# Designing a nanobody against a cytochrome c oxidase subunit

The target is a cytochrome c oxidase subunit from Ochrophyta, or possibly one domain of it.

Target sequence: MSANLKTTPIDKRFPTTNQANHCWNRYNEWVMCMKKTEGDEDACKPMRQLAISICPDEWTAKWDEERDEGRFAGVKWSG

Starting nanobody, numbered sequentially rather than by an antibody scheme: EVQLVESGGGLVQAGGSLRLSCVASGIALEDEIMAWYRQPPGNERDWVATIAEILTSYADSVKGRFTVSRDNAKNTLYLQMNSLEPEDTATYYCWDLLVDIWGQGTLVTVSS

Backbone model:
Amino acid sequence: MSANLKTTPIDKRFPTTNQANHCWNRYNEWVMCMKKTEGDEDACKPMRQLAISICPDEWTAKWDEERDEGRFAGVKWSG
Amino acid sequence: EVQLVESGGGLVQAGGSLRLSCVASGIALEDEIMAWYRQPPGNERDWVATIAEILTSYADSVKGRFTVSRDNAKNTLYLQMNSLEPEDTATYYCWDLLVDIWGQGTLVTVSS
């Protein structure tokens, strides 16, 4: 369980430190969805799209690579 | 405590429509990631639709017939089901991903 999933009382449309937190939370929500649905990409598509729309492409690409290599710091898919 | 309560199920003839509701208590649904699943008799629970903010996704079998939406003022998630088919017969559940809770379900029976 990641505590980062519940730290969004601040408007995510204002670019500040809060934008980075929103990006991280949206990406981790997508990973959580994939974990809970056992890899159902269609069911989790809205979360992926939201994360990509908020996060810099370089960050999601890096995090995708880290997950493939087992070193991602956020939500663990295999548990 | 957080609860989700589905309603609006019932018996309907093929080609008919129903609107399901999922009322939340103990949590504001605004900005939650919500989904509808259904469990046909004797089968596993199948994904139907997901909503995250304004973004939605639908299972191929329901695209163009079902619409997920929410009303934040009423703290309610909806599933509008049109052009119902007997294969849509199932118990329908709403799910909140982050809290990881399910409602008790509402039975939809579509007769031919």
């Amino acid at each position: 369980m990641s505590a980062n999933l519940k730290t969004t009382p601040i408007d995510k449309r204002f670019p500040t430190t809060n934008q980075a937190n929103h990006c991280w939370n949206r990406y981790n929500e997508w990973v959580m969805c994939m974990k809970k649905t056992e890899g159902d990409e269609d069911a989790c598509k809205p979360m992926r799209q939201l994360a990509i729309s908020i996060c810099p492409d370089e960050w999601t690409a890096k995090w995708d690579e880290e997950r493939d290599e087992g070193r991602f710091a956020g939500v663990k898919w295999s548990g | 405590e957080v609860q989700l309560v589905e309603s609006g199920g019932g018996l309907v003839q093929a080609g008919g429509s129903l609107r399901l509701s999922c009322v939340a208590s103990g949590i504001a649904l605004e900005d939650e990631i919500m989904a509808w699943y259904r469990q046909p008799p004797g089968n596993e629970r199948d994904w139907v639709a997901t909503i995250a903010e304004i973004l939605t996704s639908y299972a191929d079998s329901v695209k163009g017939r079902f619409t997920v939406s929410r009303d934040n003022a009423k703290n309610t998630l909806y599933l509008q089901m049109n052009s119902l088919e007997p294969e849509d017969t199932a118990t329908y559940y709403c799910w909140d991903l982050l809290v990881d809770i399910w409602g008790q379900g509402t039975l939809v029976t579509v007769s031919s």

Every structure and outcome here is a computed prediction, and none has been tested in the lab.

## CDR2 and the CDR3 leucine at 98

Is S57T/L98N a stronger binder, a weaker binder or no change?

Result: A much weaker binder, by prediction. In the starting design, our first template, binder S57 in CDR2 hydrogen-bonds to the backbone of target D42 and rests against P46, while binder L98 in CDR3 leans on target E29. The mutant cannot be placed on the target with confidence. Threonine adds a branch and asparagine makes a greasy side chain polar, and either could be responsible.

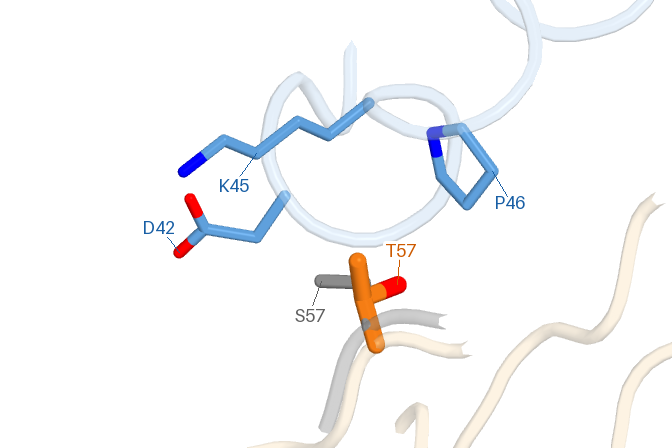
S57T near target D42, K45 and P46, with the old side chain in gray, the new one in orange and target residues in blue. Each close-up shows one of several predicted models, with close polar atoms joined by dashes; the text goes by what most predictions agree on, which may be fewer bonds.

Should I prioritize E53W when choosing which binders to make?

Result: Yes, predicted binding rises. The binder's CDR2 glutamate lies against target L50, whereas tryptophan reaches target R13. A flat aromatic ring often pairs well with arginine, which may explain the gain. E53W joins the template.

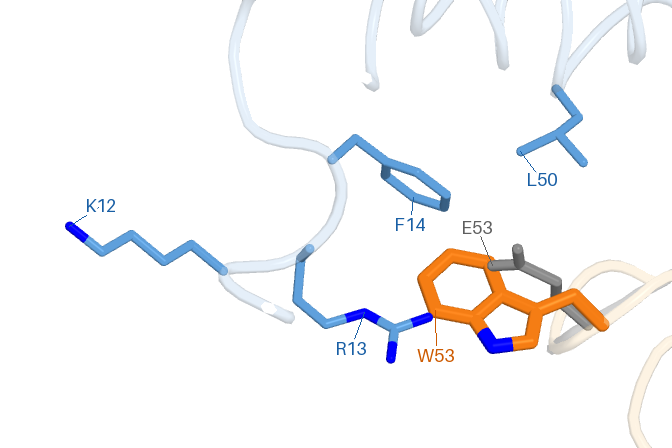
E53W with target K12, R13, F14 and L50.

Can the L55F mutant out-bind the template?

Result: No, it is predicted to tie. Binder L55 in CDR2 touches target P46, Q49 and L50. Phenylalanine keeps those partners and extends along the helix to S53, but the extra reach brings no clear benefit. The template keeps leucine.

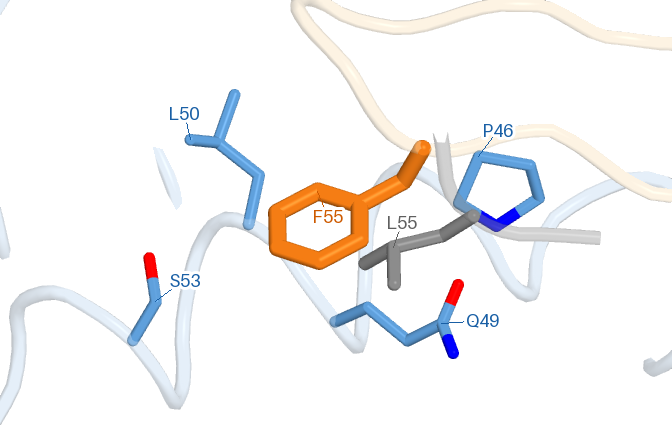
L55F with target P46, Q49, L50 and S53.

Where does W53G/V99T belong: stronger, weaker or unchanged?

Result: Far weaker in the model, with no dependable binding pose. Glycine removes the ring that meets target R13 and may loosen CDR2. Binder V99 in CDR3 has no steady target contact, but a polar threonine could disturb its loop. The two effects cannot be separated.

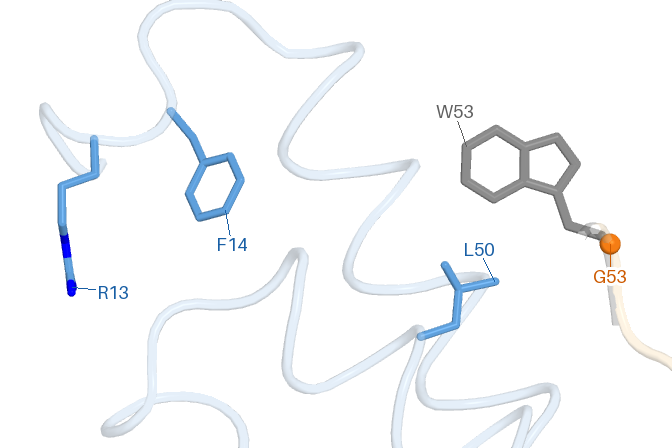
W53G with target R13, F14 and L50.

Does L98P deserve priority?

Result: No, expected binding falls sharply. Binder L98 sits against target E29, and with proline the complex becomes uncertain. Proline has less reach and restricts the backbone, so it may cost both the contact and the shape of CDR3.

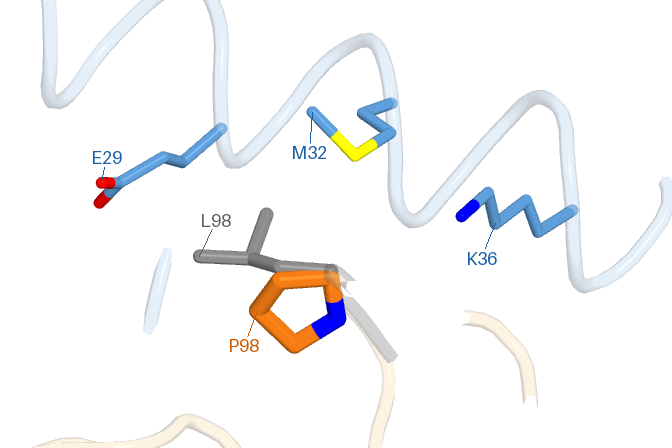
L98P with target E29, M32 and K36.

Can L98N on its own beat the template?

Result: No, its predicted binding falls short. Asparagine gives up leucine's contact with target E29 and only grazes K36, while binder L55 loses target Q49. A shorter, polar side chain seems to cover this helix less well. The drop is milder than with S57T/L98N, hinting that S57T adds harm, though the templates differ.

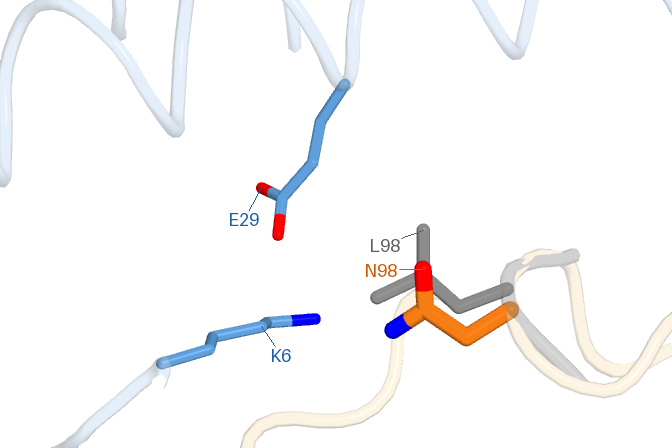
L98N with target K6 and E29.

## Facing target D42, C33 and K36

Which bin takes S57D: stronger, weaker or no change?

Result: Much weaker, as modelled. Binder S57 hydrogen-bonds to the target backbone at D42, and the mutant finds no reliable pose. Aspartate is larger, lacks serine's hydroxyl and brings negative charge near an acidic target residue, any of which could spoil the fit.

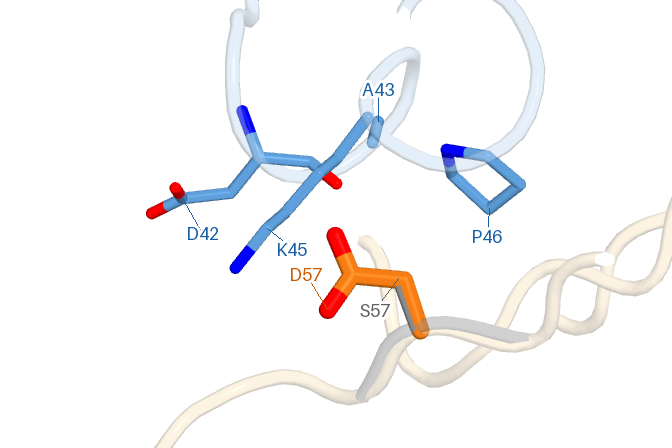
S57D laid onto the template's pose, with target D42, A43, K45 and P46.

Should L97F move up the list of binders to make?

Result: No, computed binding falls. This CDR3 position touches target C33 as either leucine or phenylalanine, so the contacts do not explain the loss. A broad, rigid ring may simply fit less comfortably than an aliphatic side chain.

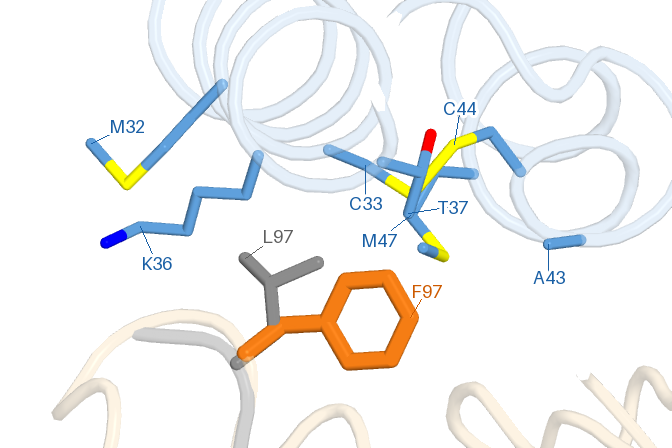
L97F amid target residues including M32, C33, K36 and M47.

Can D100R out-bind the template?

Result: No, it is predicted to fall far short. Binder D100 in CDR3 lies against target K36 and forms a salt bridge with it. Arginine leaves the nanobody without a convincing placement, plausibly because it offers a positive charge to a positive lysine.

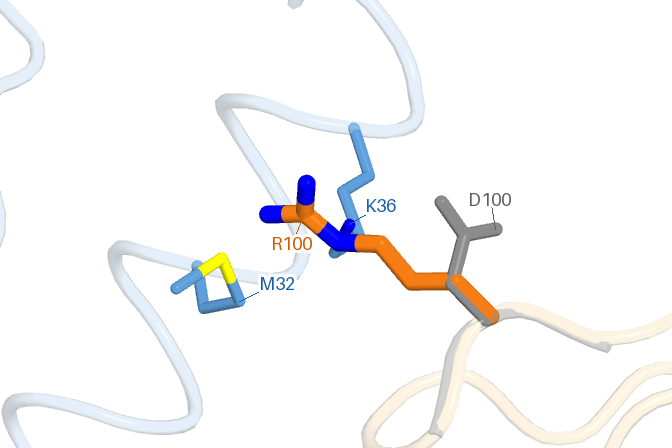
D100R laid onto the template's pose, with target M32 and K36.

Does S57I make binding stronger, weaker or no different?

Result: Far weaker, in the prediction, and no trustworthy complex emerges. Isoleucine might seem a good partner for target P46, but its side chain cannot make serine's hydrogen bond to target D42. Together with the threonine and aspartate mutants, this suggests that binder position 57 needs both a hydroxyl and a small size.

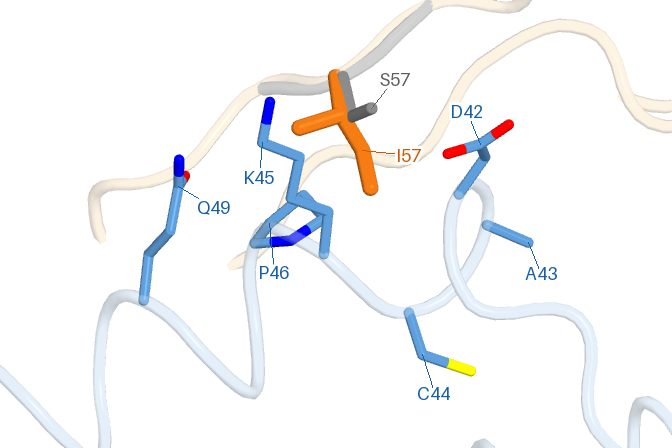
S57I laid onto the template's pose, with target residues including D42, K45 and P46.

Should I prioritize W95L?

Result: No, predicted binding drops steeply. Binder W95 in CDR3 spreads across target K36 and T37, and with leucine the pose is unresolved. The smaller side chain probably cannot replace the broad face that tryptophan offers to lysine's hydrocarbon stem.

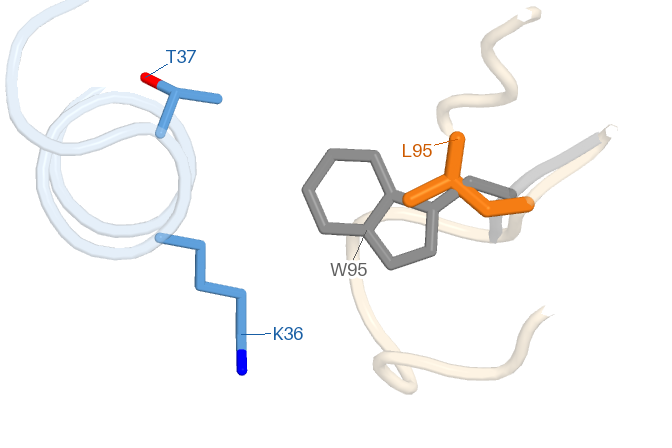
W95L laid onto the template's pose, with target K36 and T37.

Can L98G outdo the template?

Result: No, modelled binding is far weaker, with no settled pose. Glycine removes the binder side chain that meets target E29 and makes the loop more flexible. Leucine's nonpolar bulk appears to matter here, even beside a charged residue.

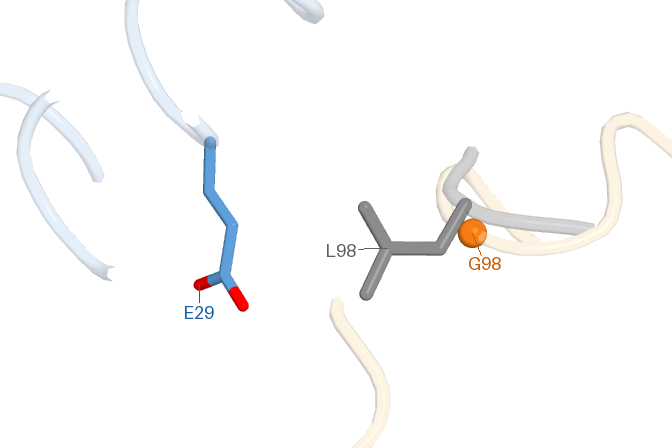
L98G laid onto the template's pose, with target E29.

## Along the target's P46 helix

Is A52V stronger, weaker or unchanged?

Result: A stronger binder, by prediction. Binder A52 in CDR2 only brushes target P46 and M47, while valine sits firmly against both, probably filling spare room beside these nonpolar residues. In CDR3, binder L97 also gains target K36, and binder L98 gains target M32. The template now carries A52V/E53W.

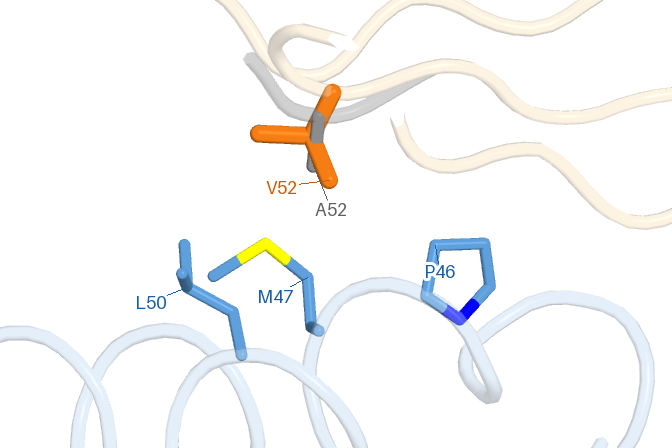
A52V with target P46, M47 and L50.

Is T50V/D100E worth prioritizing?

Result: No, expected binding falls heavily, and the mutant has no reliable placement. Binder T50 in CDR2 touches target P46 and hydrogen-bonds to the backbone of A43. Valine keeps its shape but lacks the hydroxyl. Glutamate keeps the charge of binder D100 but may be too long for the salt bridge to target K36. Either edit could account for the loss.

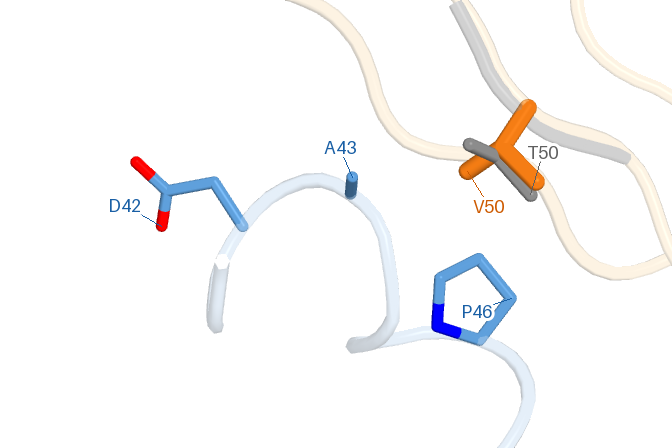
T50V laid onto the template's pose, with target D42, A43 and P46.

Can L55F out-bind the current template?

Result: Yes, the prediction says it can. Phenylalanine meets the same target residues as leucine, P46, Q49 and L50, while binder W53 gains target L50. This edit ties without A52V, so the nearby valine may seat CDR2 in a way that suits the larger ring. L55F joins the template.

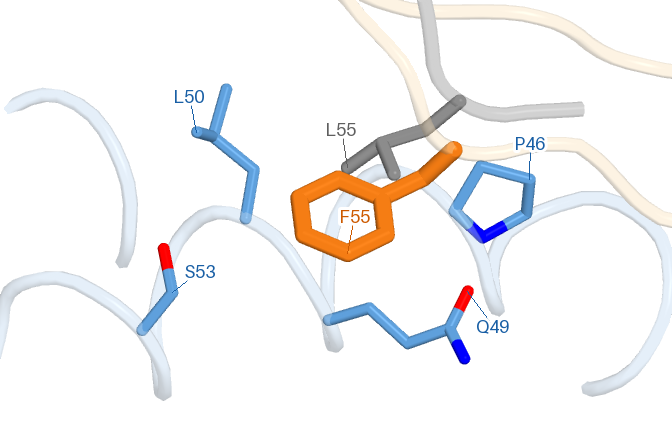
L55F beside target P46, Q49, L50 and S53.

Which bin fits T50S/L98F: stronger, weaker or no change?

Result: Weaker, as computed. Binder S50 preserves the hydrogen bond to target A43 and the contact with P46. Binder F98 leaves target E29 and M32 and only skims K6 and K36, although binder I33 picks up E29. The contacts point toward the ring as the problem, but neither edit is tested alone.

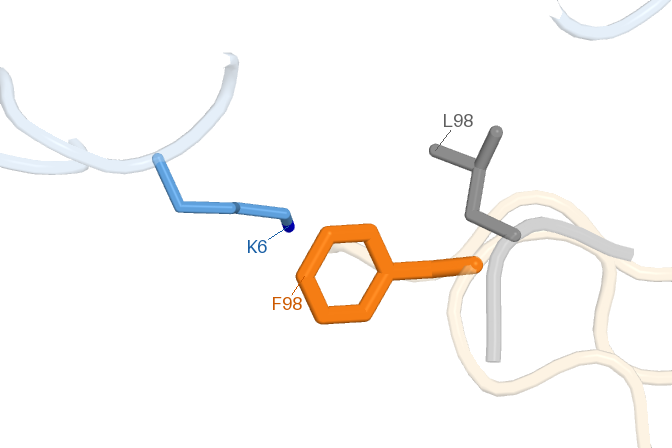
L98F near target K6, with the old binder laid onto the new pose.

## Around target K36

Should D100S get priority?

Result: No, predicted binding falls. Serine still hydrogen-bonds to target K36, but the salt bridge is gone. The loss is smaller than for arginine on the earlier template, consistent with removing an attraction costing less than introducing a repulsion.

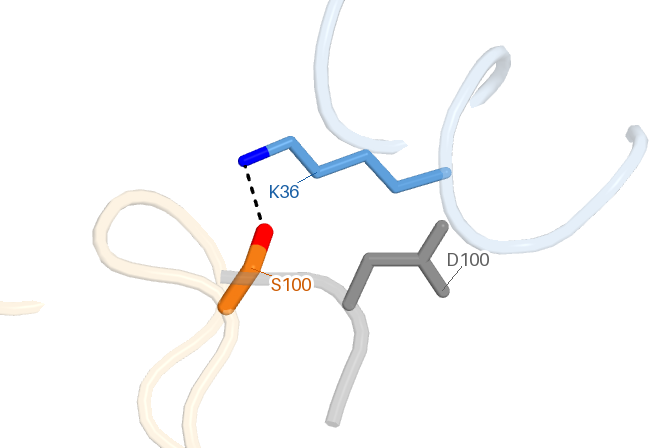
D100S with target K36.

Can W95L beat the template now that it carries A52V and L55F?

Result: No, it falls short in the model. Leucine loses tryptophan's hold on target K36 and T37 and finds no steady partner. Binder L97 also loses target C33 and K36, and binder D100 loses its salt bridge. Tryptophan therefore seems to help position the rest of CDR3.

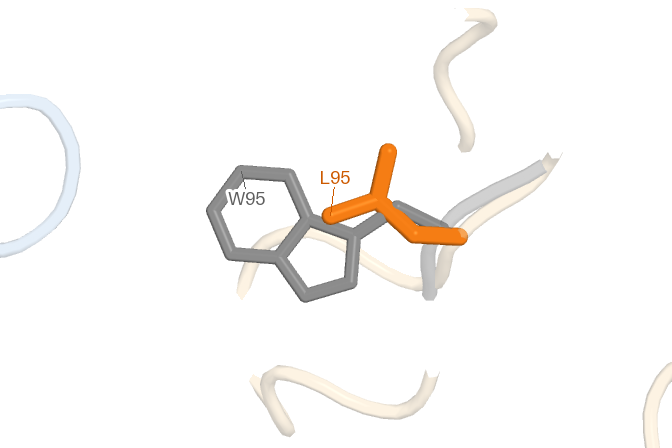
W95L with the old binder laid onto the new pose and no target residue close enough to draw.

Is W53E/L97I a stronger binder, a weaker binder or no change?

Result: Stronger, as predicted. Binder position 53 returns to glutamate and still touches target L50, while I97 keeps leucine's contacts with target C33 and K36. The gains lie nearby, as binder L98 reaches target C33 and binder D100 settles against target K36. Isoleucine's branch close to the backbone may adjust CDR3, but neither edit can take sole credit. Both join the template.

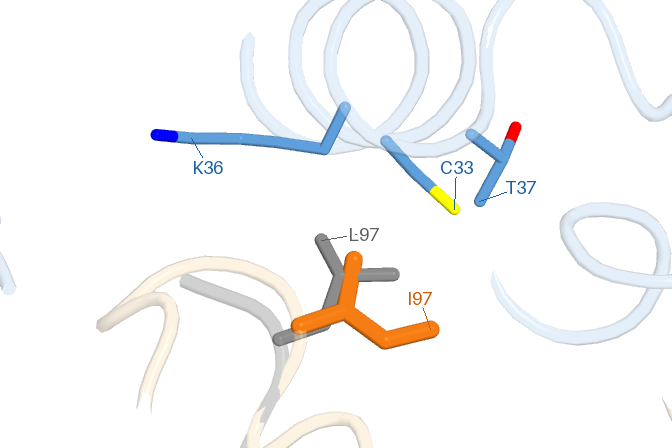
L97I with target C33, K36 and T37.

## The whole interface

The best design carries A52V/L55F/L97I and is predicted to bind far better than the starting nanobody, with a confidently modelled interface.

Final sequence: EVQLVESGGGLVQAGGSLRLSCVASGIALEDEIMAWYRQPPGNERDWVATIVEIFTSYADSVKGRFTVSRDNAKNTLYLQMNSLEPEDTATYYCWDILVDIWGQGTLVTVSS

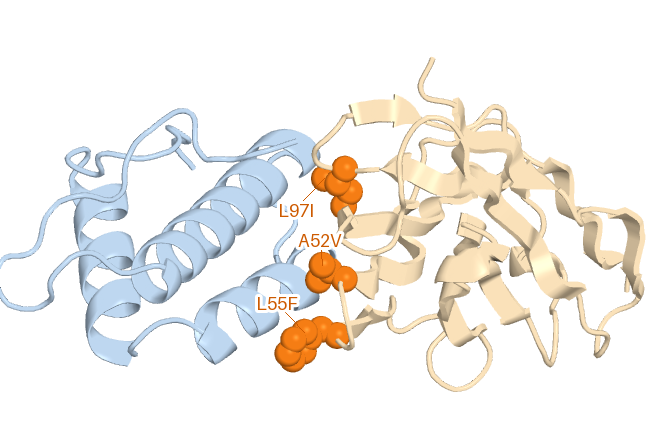
The final complex, with the target in pale blue, the binder in pale orange and the side chains changed by A52V/L55F/L97I as orange spheres.

Along the target's D42 to L50 stretch, the predictions favor small hydrogen-bonding side chains beside snug nonpolar ones. Binder S57 and T50 bond to the target backbone at D42 and A43, while binder V52 and F55 cover target P46, M47, Q49 and L50. The ring at 55 helps only once V52 is present, and binder position 53 can hold glutamate or tryptophan. Binder I33 in CDR1 and W47 in the framework also touch the target, but no edit tests them.

Along the target's E29 to T37 stretch, the predictions favor a CDR3 with a broad tryptophan at 95, an aliphatic side chain at 97, leucine at 98 and aspartate at 100 to pair with target K36.

They argue against enlarging binder S57, shrinking W95, putting phenylalanine at 97, and removing or reversing the charge of D100. At binder position 98, they disfavor asparagine, proline, glycine and probably phenylalanine.